The target was a DUF2188 domain-containing protein from an unclassified Phenylobacterium, possibly a single domain of it.

Target sequence: MADYALFSRGQIWTLHCSLGWVRGYSTRTDALEAMTLALKGDPSAAAARLLLQDETGLVTSPPPHAFLQPG

Starting nanobody (numbered sequentially along the chain): QVQLVETGGGLVQPGGSLRLSCTASGFISSNAFLTWYRQAPGKQRELVAVILGSEGEANYTDSVRGRFTISRDNTKNMVYLQMNSLKPEDTAVYYCNVFGSSSWGQGTQVTVSS

Co-folded model of the target and the binder:
């Protein structure tokens, strides 16, 4: 079961997966899209913990269903 | 599986300060995300703060930003939470955790009350 963390590091947004990988993106939107795609491919996604830094530097932990909308 | 022990909780008046400590047993990567959560009676466990790796980069929820400081000592496998300007709504059991772990310690009770 994978958890995800998204944080800004300089001008790069890094998406961390608890299974051990890290990927960099030039925008927060691109990182969130990648996270969303990973969640949609995971049958256990409803149990994932998300740690998401916003553009102001605050961290939140929203439930994954916010990212699992149809469409 | 990492075992975590939280200490430093106590009873404090509003406006007071406390410093919580967390000792981890077992291996924790210097690049791991270390977190503090808290759980008030009758409420769900909620995130408080996170620190990434040895760089000491820290992020906070809105409710504690400016009042709490998370830090870590990689040489001692320790995580700290400095809590200043404490309010009654900070009353909770505080837990430290490693990102991706479902293993929780017993926590340490913080009570802010006159």
């Amino acid at each position: 079961m994978a958890d995800y963390a998204l944080f800004s590091r300089g001008q790069i947004w890094t998406l961390h997966c608890s299974l051990g990988w890290v990927r960099g993106y030039s925008t927060r939107t691109d990182a969130l899209e990648a996270m969303t795609l990973a969640l949609k491919g995971d049958p256990s996604a409803a149990a994932a913990r998300l740690l998401l830094q916003d553009e102001t530097g605050l961290v939140t932990s929203p439930p994954p269903h916010a990212f699992l909308q149809p469409g | 599986q990492v075992q975590l022990v939280e200490t430093g909780g106590g009873l404090v008046q509003p406006g007071g300060s406390l410093r919580l400590s967390c000792t981890a047993s077992g291996f924790i990567s210097s690049n791991a995300f270390l977190t503090w959560y808290r759980q008030a009676p009758g409420k769900q466990r909620e995130l408080v703060a996170v620190i990434l790796g040895s760089e000491g980069e820290a992020n906070y929820t809105d409710s504690v930003r400016g009042r709490f400081t998370i830090s870590r000592d990689n040489t001692k496998n320790m995580v700290y939470l400095q809590m200043n300007s404490l309010k009654p709504e900070d009353t909770a059991v505080y837990y430290c955790n490693v990102f991706g772990s479902s293993s929780w310690g017993q926590g340490t009770q913080v009570t802010v009350s006159s």

All structures and binding effects described here were computed, not measured.

## Mutant 1

The predicted binding outcome for F33L+G100E, compared with the parent (the best design so far, here the starting nanobody), was a loss. In CDR1, Leu33 kept contact with target Phe7 and His16 but lost Ala5. In CDR3, Glu100 hydrogen-bonded to target His16 and the Gly20 backbone. The pose shifted, however, pulling binder Leu47 and Val50 off target Val59, which may have outweighed the new bonds.

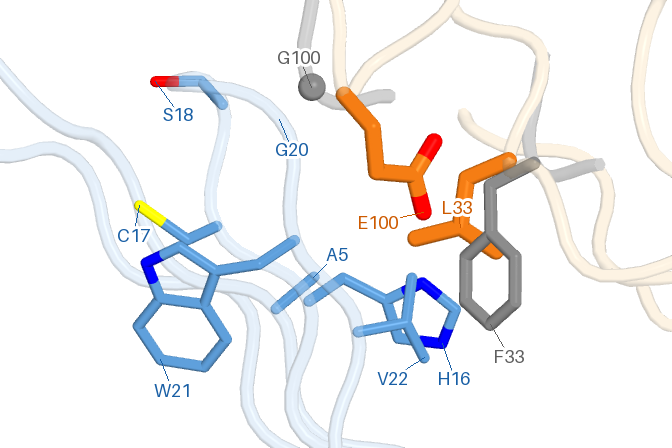
F33L+G100E near target His16 and Gly20, with the old binder laid onto the new pose (old side chains gray, new orange, target residues blue). Throughout, dashed lines are the polar contacts of just the one model drawn; the description keeps to bonds found in a majority of the models.

## Mutant 2

Taken together, V50L+S101L appeared to strongly disfavor predicted binding, and no reliable complex emerged. Val50 in CDR2 had rested against target Phe7 and Val59, while the Ser101 backbone had bonded to target Arg49. Either leucine may have been too bulky.

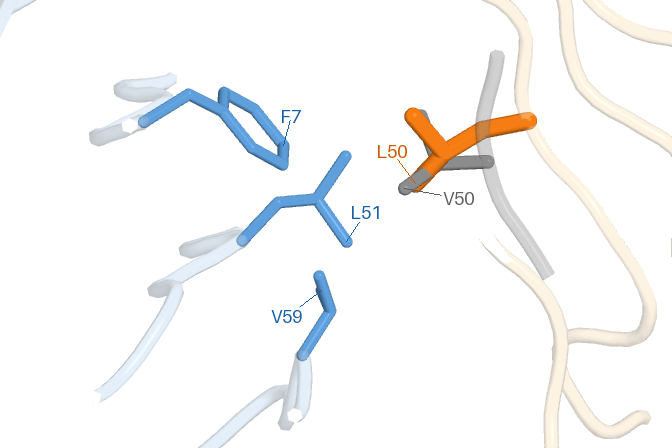
V50L near target Phe7, Leu51 and Val59.

## Mutant 3

Seemingly, the F33L mutant's predicted affinity was about the same as the parent's, so the edit was not kept. Leucine again lost target Ala5 but retained Phe7 and His16. This pointed to Glu100 as the likelier liability in mutant 1.

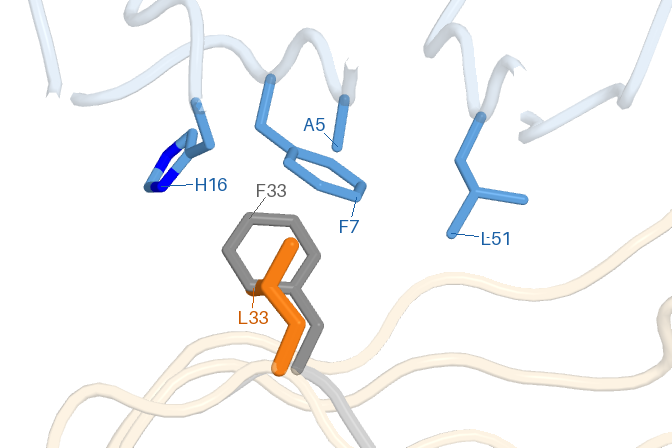
F33L near target Ala5, Phe7 and His16.

## Mutant 4

For F33S+G100D, the predicted binding outcome was a large loss, with no dependable pose. Serine removed the hydrophobic bulk that had covered target Phe7, and aspartate placed a negative charge where glycine had skirted target Asp3. Either could have been responsible.

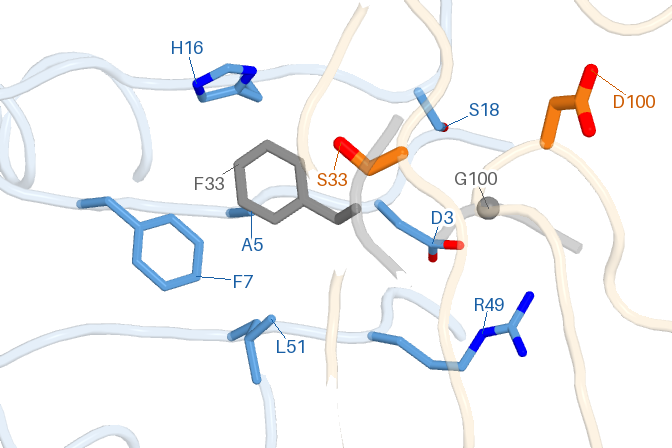
F33S+G100D near target Asp3, Phe7 and His16.

## Mutant 5

As a pair, the CDR2 edits E55D+N59G appeared to favor predicted binding and were carried forward. Asp55 formed a salt bridge with target Arg9, which the longer glutamate had only grazed. Gly59 gave up asparagine's packing on target Phe7 and Val59 and its bond to the Gly57 backbone, while framework Arg65 gained a bond to the target's Thr56 backbone. Neither edit was tested alone.

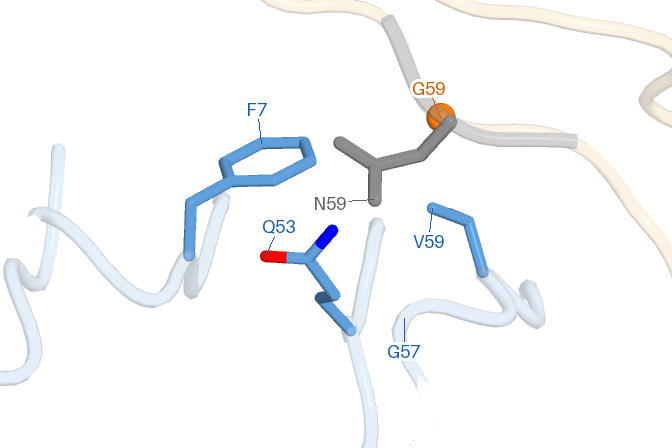
N59G near target Phe7, Gly57 and Val59.

## Mutant 6

The L52V+S101A mutant's predicted affinity was seemingly far below the parent's. Shortening Leu52 in CDR2 preserved contact with target Phe7 but not Arg9. Ala101 retained the backbone bond to target Arg49, but binder Asn97 lost its bond to that residue. Both edges of the interface may therefore have loosened.

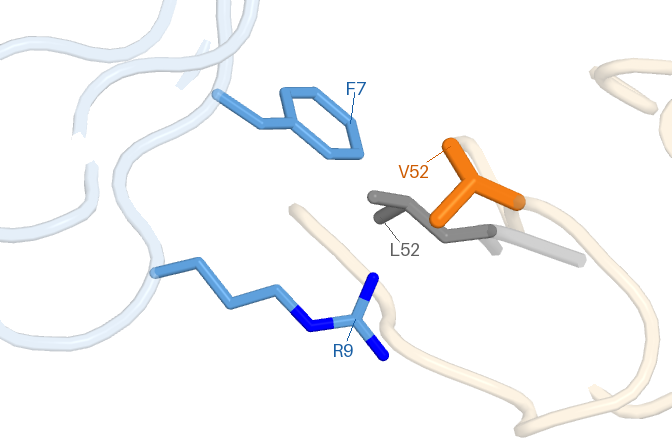
L52V near target Phe7 and Arg9.

## Mutant 7

The predicted outcome for F33Y+L52Y was a wash, and the parent stood. Tyr33 kept phenylalanine's contacts and added a hydrogen bond to target His16, whereas Tyr52 left target Phe7 and only brushed Arg9. The two effects may have cancelled.

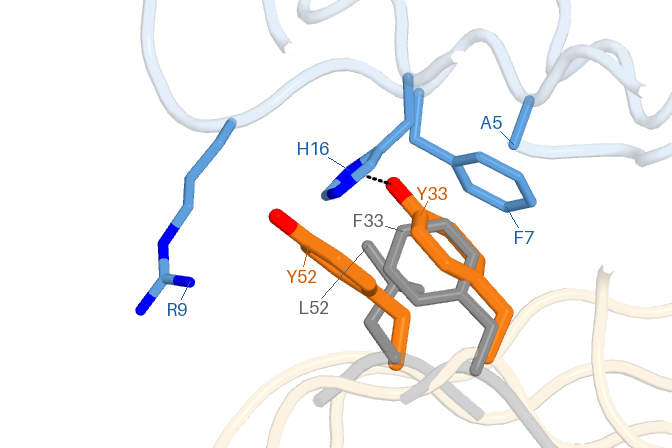
F33Y+L52Y near target Phe7, Arg9 and His16.

## Mutant 8

Taken together, D55Q+A58G appeared binding-neutral in the prediction and were not retained. Gln55 lost the salt bridge to target Arg9, and Gly58 lost alanine's marginal contact with target Gln53. The bridge thus seemed dispensable, leaving the gain in mutant 5 without a clear explanation.

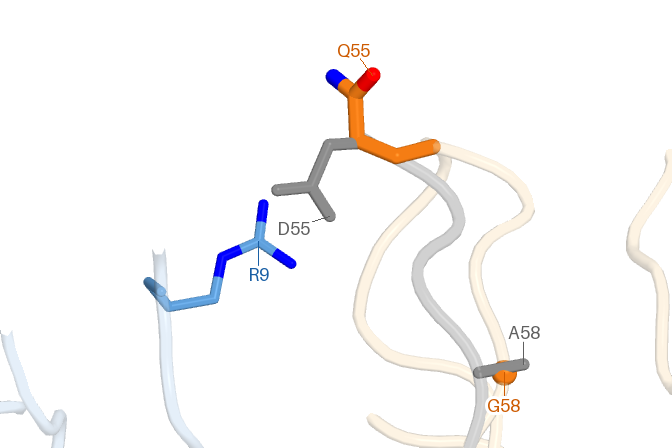
D55Q+A58G near target Arg9.

## Mutant 9

The F33L mutant's predicted affinity, now against a parent carrying Asp55 and Gly59, was seemingly higher, and it became the new parent. Leucine held target Phe7 and His16 and released Ala5, just as in mutant 3. These contacts did not explain the different outcome.

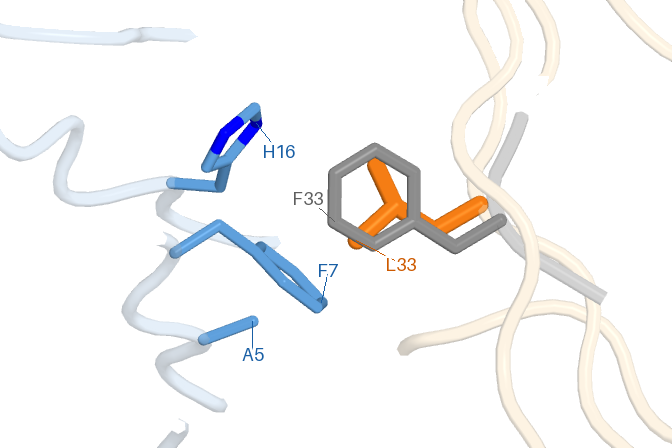
F33L near target Ala5, Phe7 and His16.

## Mutant 10

The predicted binding outcome for G59N+N97S was a large loss, and no credible pose was found. Asparagine returned to a position where glycine had lain lightly against target Gln53 and Val59. The shorter serine in CDR3 may have been unable to reproduce Asn97's hydrogen bond to target Arg49.

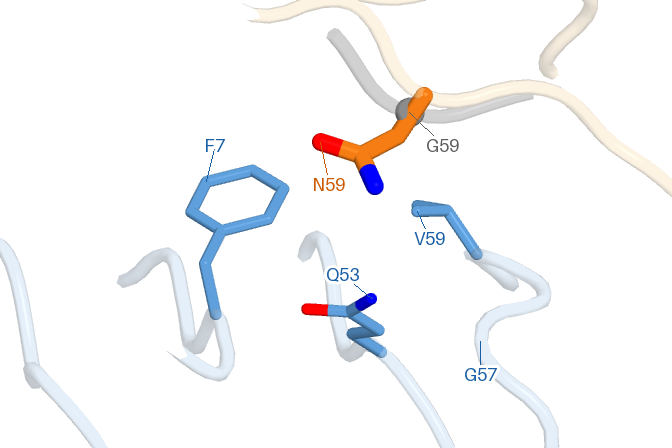
G59N near target Gln53, Gly57 and Val59.

## Mutant 11

In combination, G59N+G100S appeared to strongly disfavor predicted binding, again without a reliable complex. Gly100 had sat close to target Asp3, Ser18 and Arg49, where a side chain might crowd the loop. Asn59 was shared with mutant 10, but the starting design had accommodated it, so its role remained uncertain.

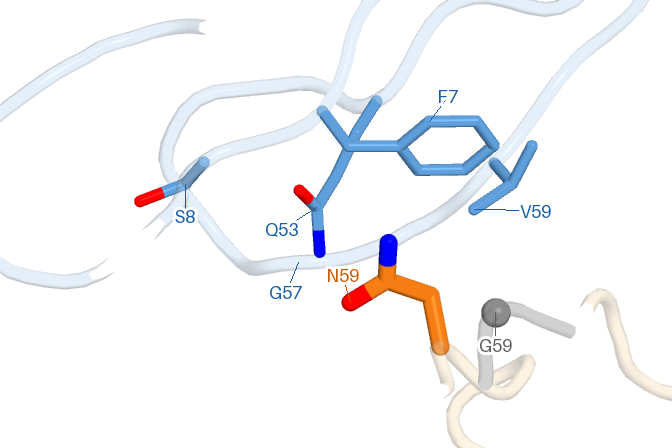
G59N near target Phe7, Gln53 and Val59.

## Mutant 12

Seemingly, the E57D+S102R mutant's predicted affinity exceeded the parent's, and both edits were adopted. Asp57 in CDR2 turned a glancing contact with target Arg9 into a salt bridge. In CDR3, where serine had scarcely reached target Arg49, Arg102 packed against Met1 and Arg49, paired with Asp3 and bonded to the Ala47 backbone. These additions apparently outweighed the proximity of two positive arginines.

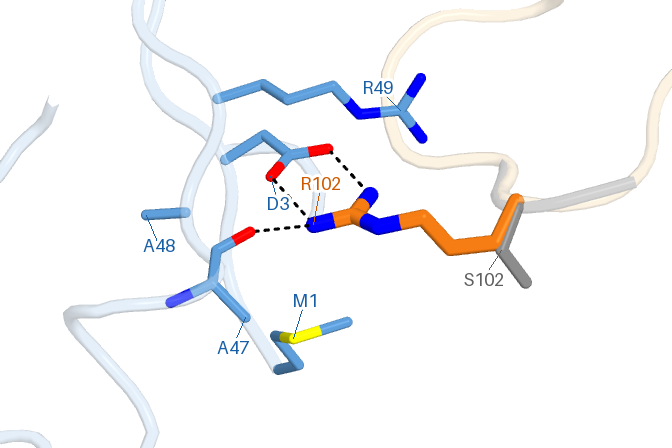
S102R near target Met1, Asp3, Ala47 and Arg49.

## Mutant 13

For L33I+G59S, the predicted outcome was a wash, leaving the parent in place. Ile33 kept target His16 but lost Phe7, and binder Val50 left target Leu51. Ser59 bonded to the backbone of target Gly57 and Val59, and framework Leu47 and Thr61 gained packing on Val59, perhaps in compensation.

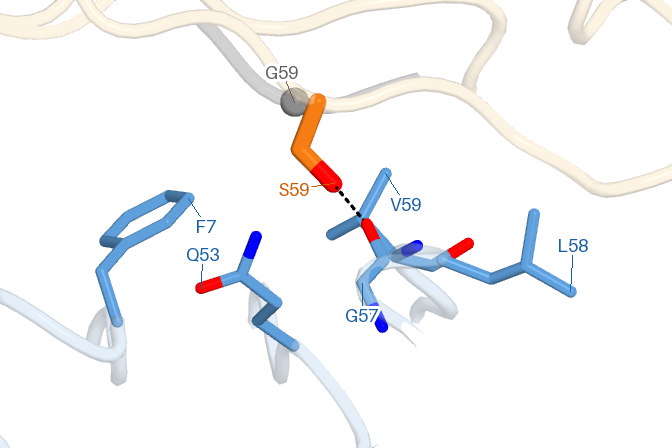
G59S near target Gly57 and Val59.

## Mutant 14

Taken together, F99M+S101A appeared to disfavor predicted binding. Met99 in CDR3 preserved phenylalanine's contacts with target Asp3, Tyr4, Ala5, His16 and Ser18 but missed Leu51, and binder Leu33 slipped off target Phe7. Ala101 kept its backbone bond to target Arg49, although its presence in mutant 6 as well made it a possible contributor.

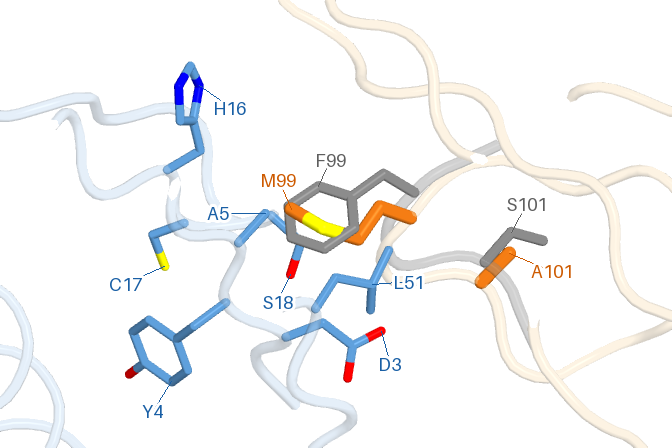
F99M+S101A near target Ala5, Ser18 and Leu51.

## Mutant 15

The D57K+F99V mutant's predicted affinity seemingly matched the parent's, and it was set aside. Val99 touched only target Asp3. Lys57 exchanged the salt bridge for packing on target Phe7 and Arg9 and a bond to the Ser8 backbone, while binder Asn97 and Gly100 gained bonds to target Arg49 and Asp3, respectively. These may have offset the loss of the aromatic ring.

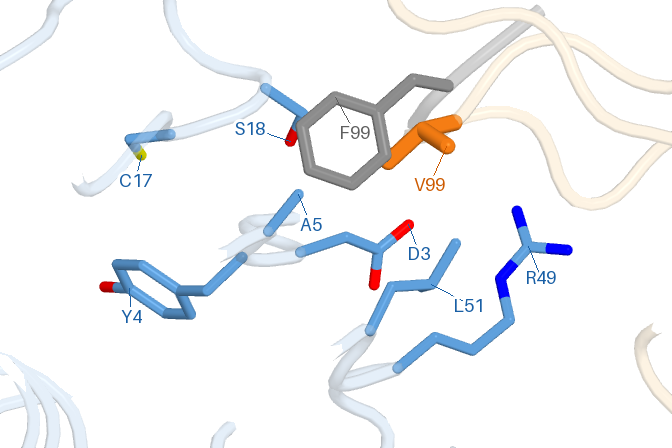
F99V near target Asp3, Ala5 and Leu51.

## Mutant 16

The predicted binding outcome for R102D was a loss. Aspartate formed a salt bridge with target Arg49 but surrendered arginine's contacts with Met1, Asp3 and Ala47. Reaching several partners evidently mattered more here than complementing the charge of Arg49.

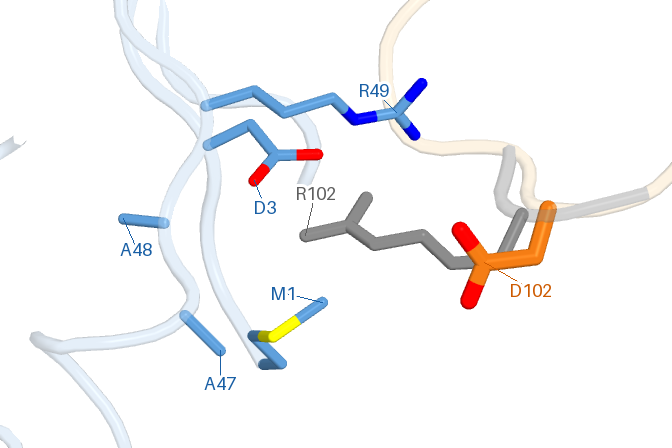
R102D near target Asp3, Ala47 and Arg49.

## Mutant 17

Jointly, F99S+R102E appeared to strongly disfavor predicted binding. Ser99 retained only target Asp3, and Glu102 only Met1. Binder Leu33 moved from target Phe7 and His16 to Asp3 and Tyr4, suggesting that weakening both CDR3 positions had disturbed the wider interface.

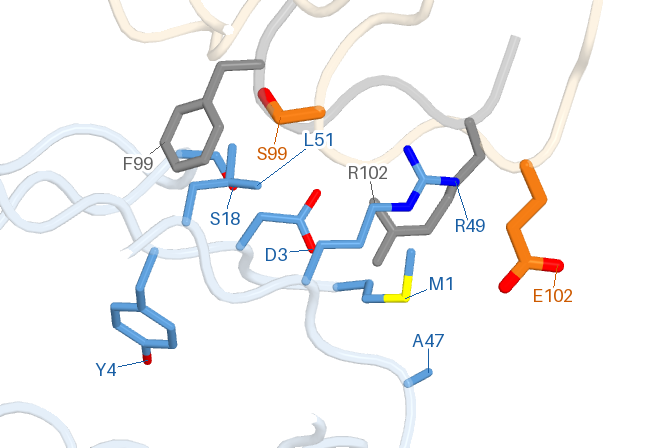
F99S+R102E near target Met1, Asp3 and Leu51.

## Final design and target preferences

The best design was mutant 12, which carried F33L+E55D+E57D+N59G+S102R. Its interface was modelled with confidence, and its predicted binding was far better than that of the starting nanobody.

Final sequence: QVQLVETGGGLVQPGGSLRLSCTASGFISSNALLTWYRQAPGKQRELVAVILGSDGDAGYTDSVRGRFTISRDNTKNMVYLQMNSLKPEDTAVYYCNVFGSRSWGQGTQVTVSS

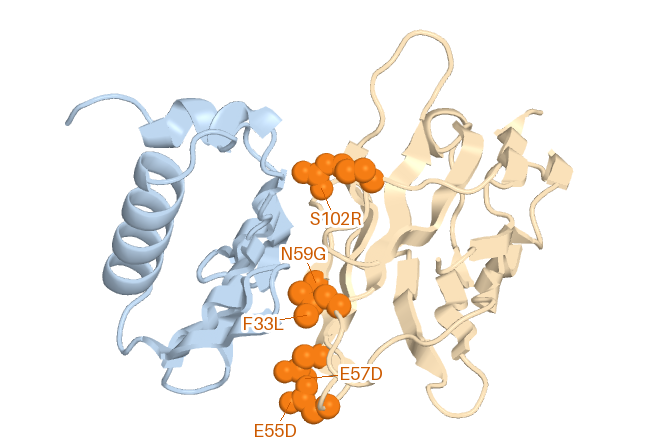
The final complex, with the target in pale blue, the binder in pale orange and side chains differing from the start as orange spheres.

The predictions favored hydrophobic coverage of the target's strands, with binder Leu33, Val50 and Leu52 around Phe7, and Phe99 spanning Ala5, His16 and Leu51. Aromatic residues were tolerated at position 33, and Val99 was tolerated alongside Lys57. The framework also contributed, through Leu47 on target Leu51, Asp62 and Arg65 on Leu58, and a backbone bond from Tyr60 to Val59.

At the edges, the clearest predicted preference was for arginine at binder position 102, reaching target Asp3 and Ala47. Aspartates at 55 and 57 paired with target Arg9, although each could be replaced within a double mutant. Glycine or serine suited position 59.

The predictions argued against an acidic residue at 102. Replacing Gly100 or Ser101, or restoring Asn59, also consistently accompanied losses, though always alongside another edit.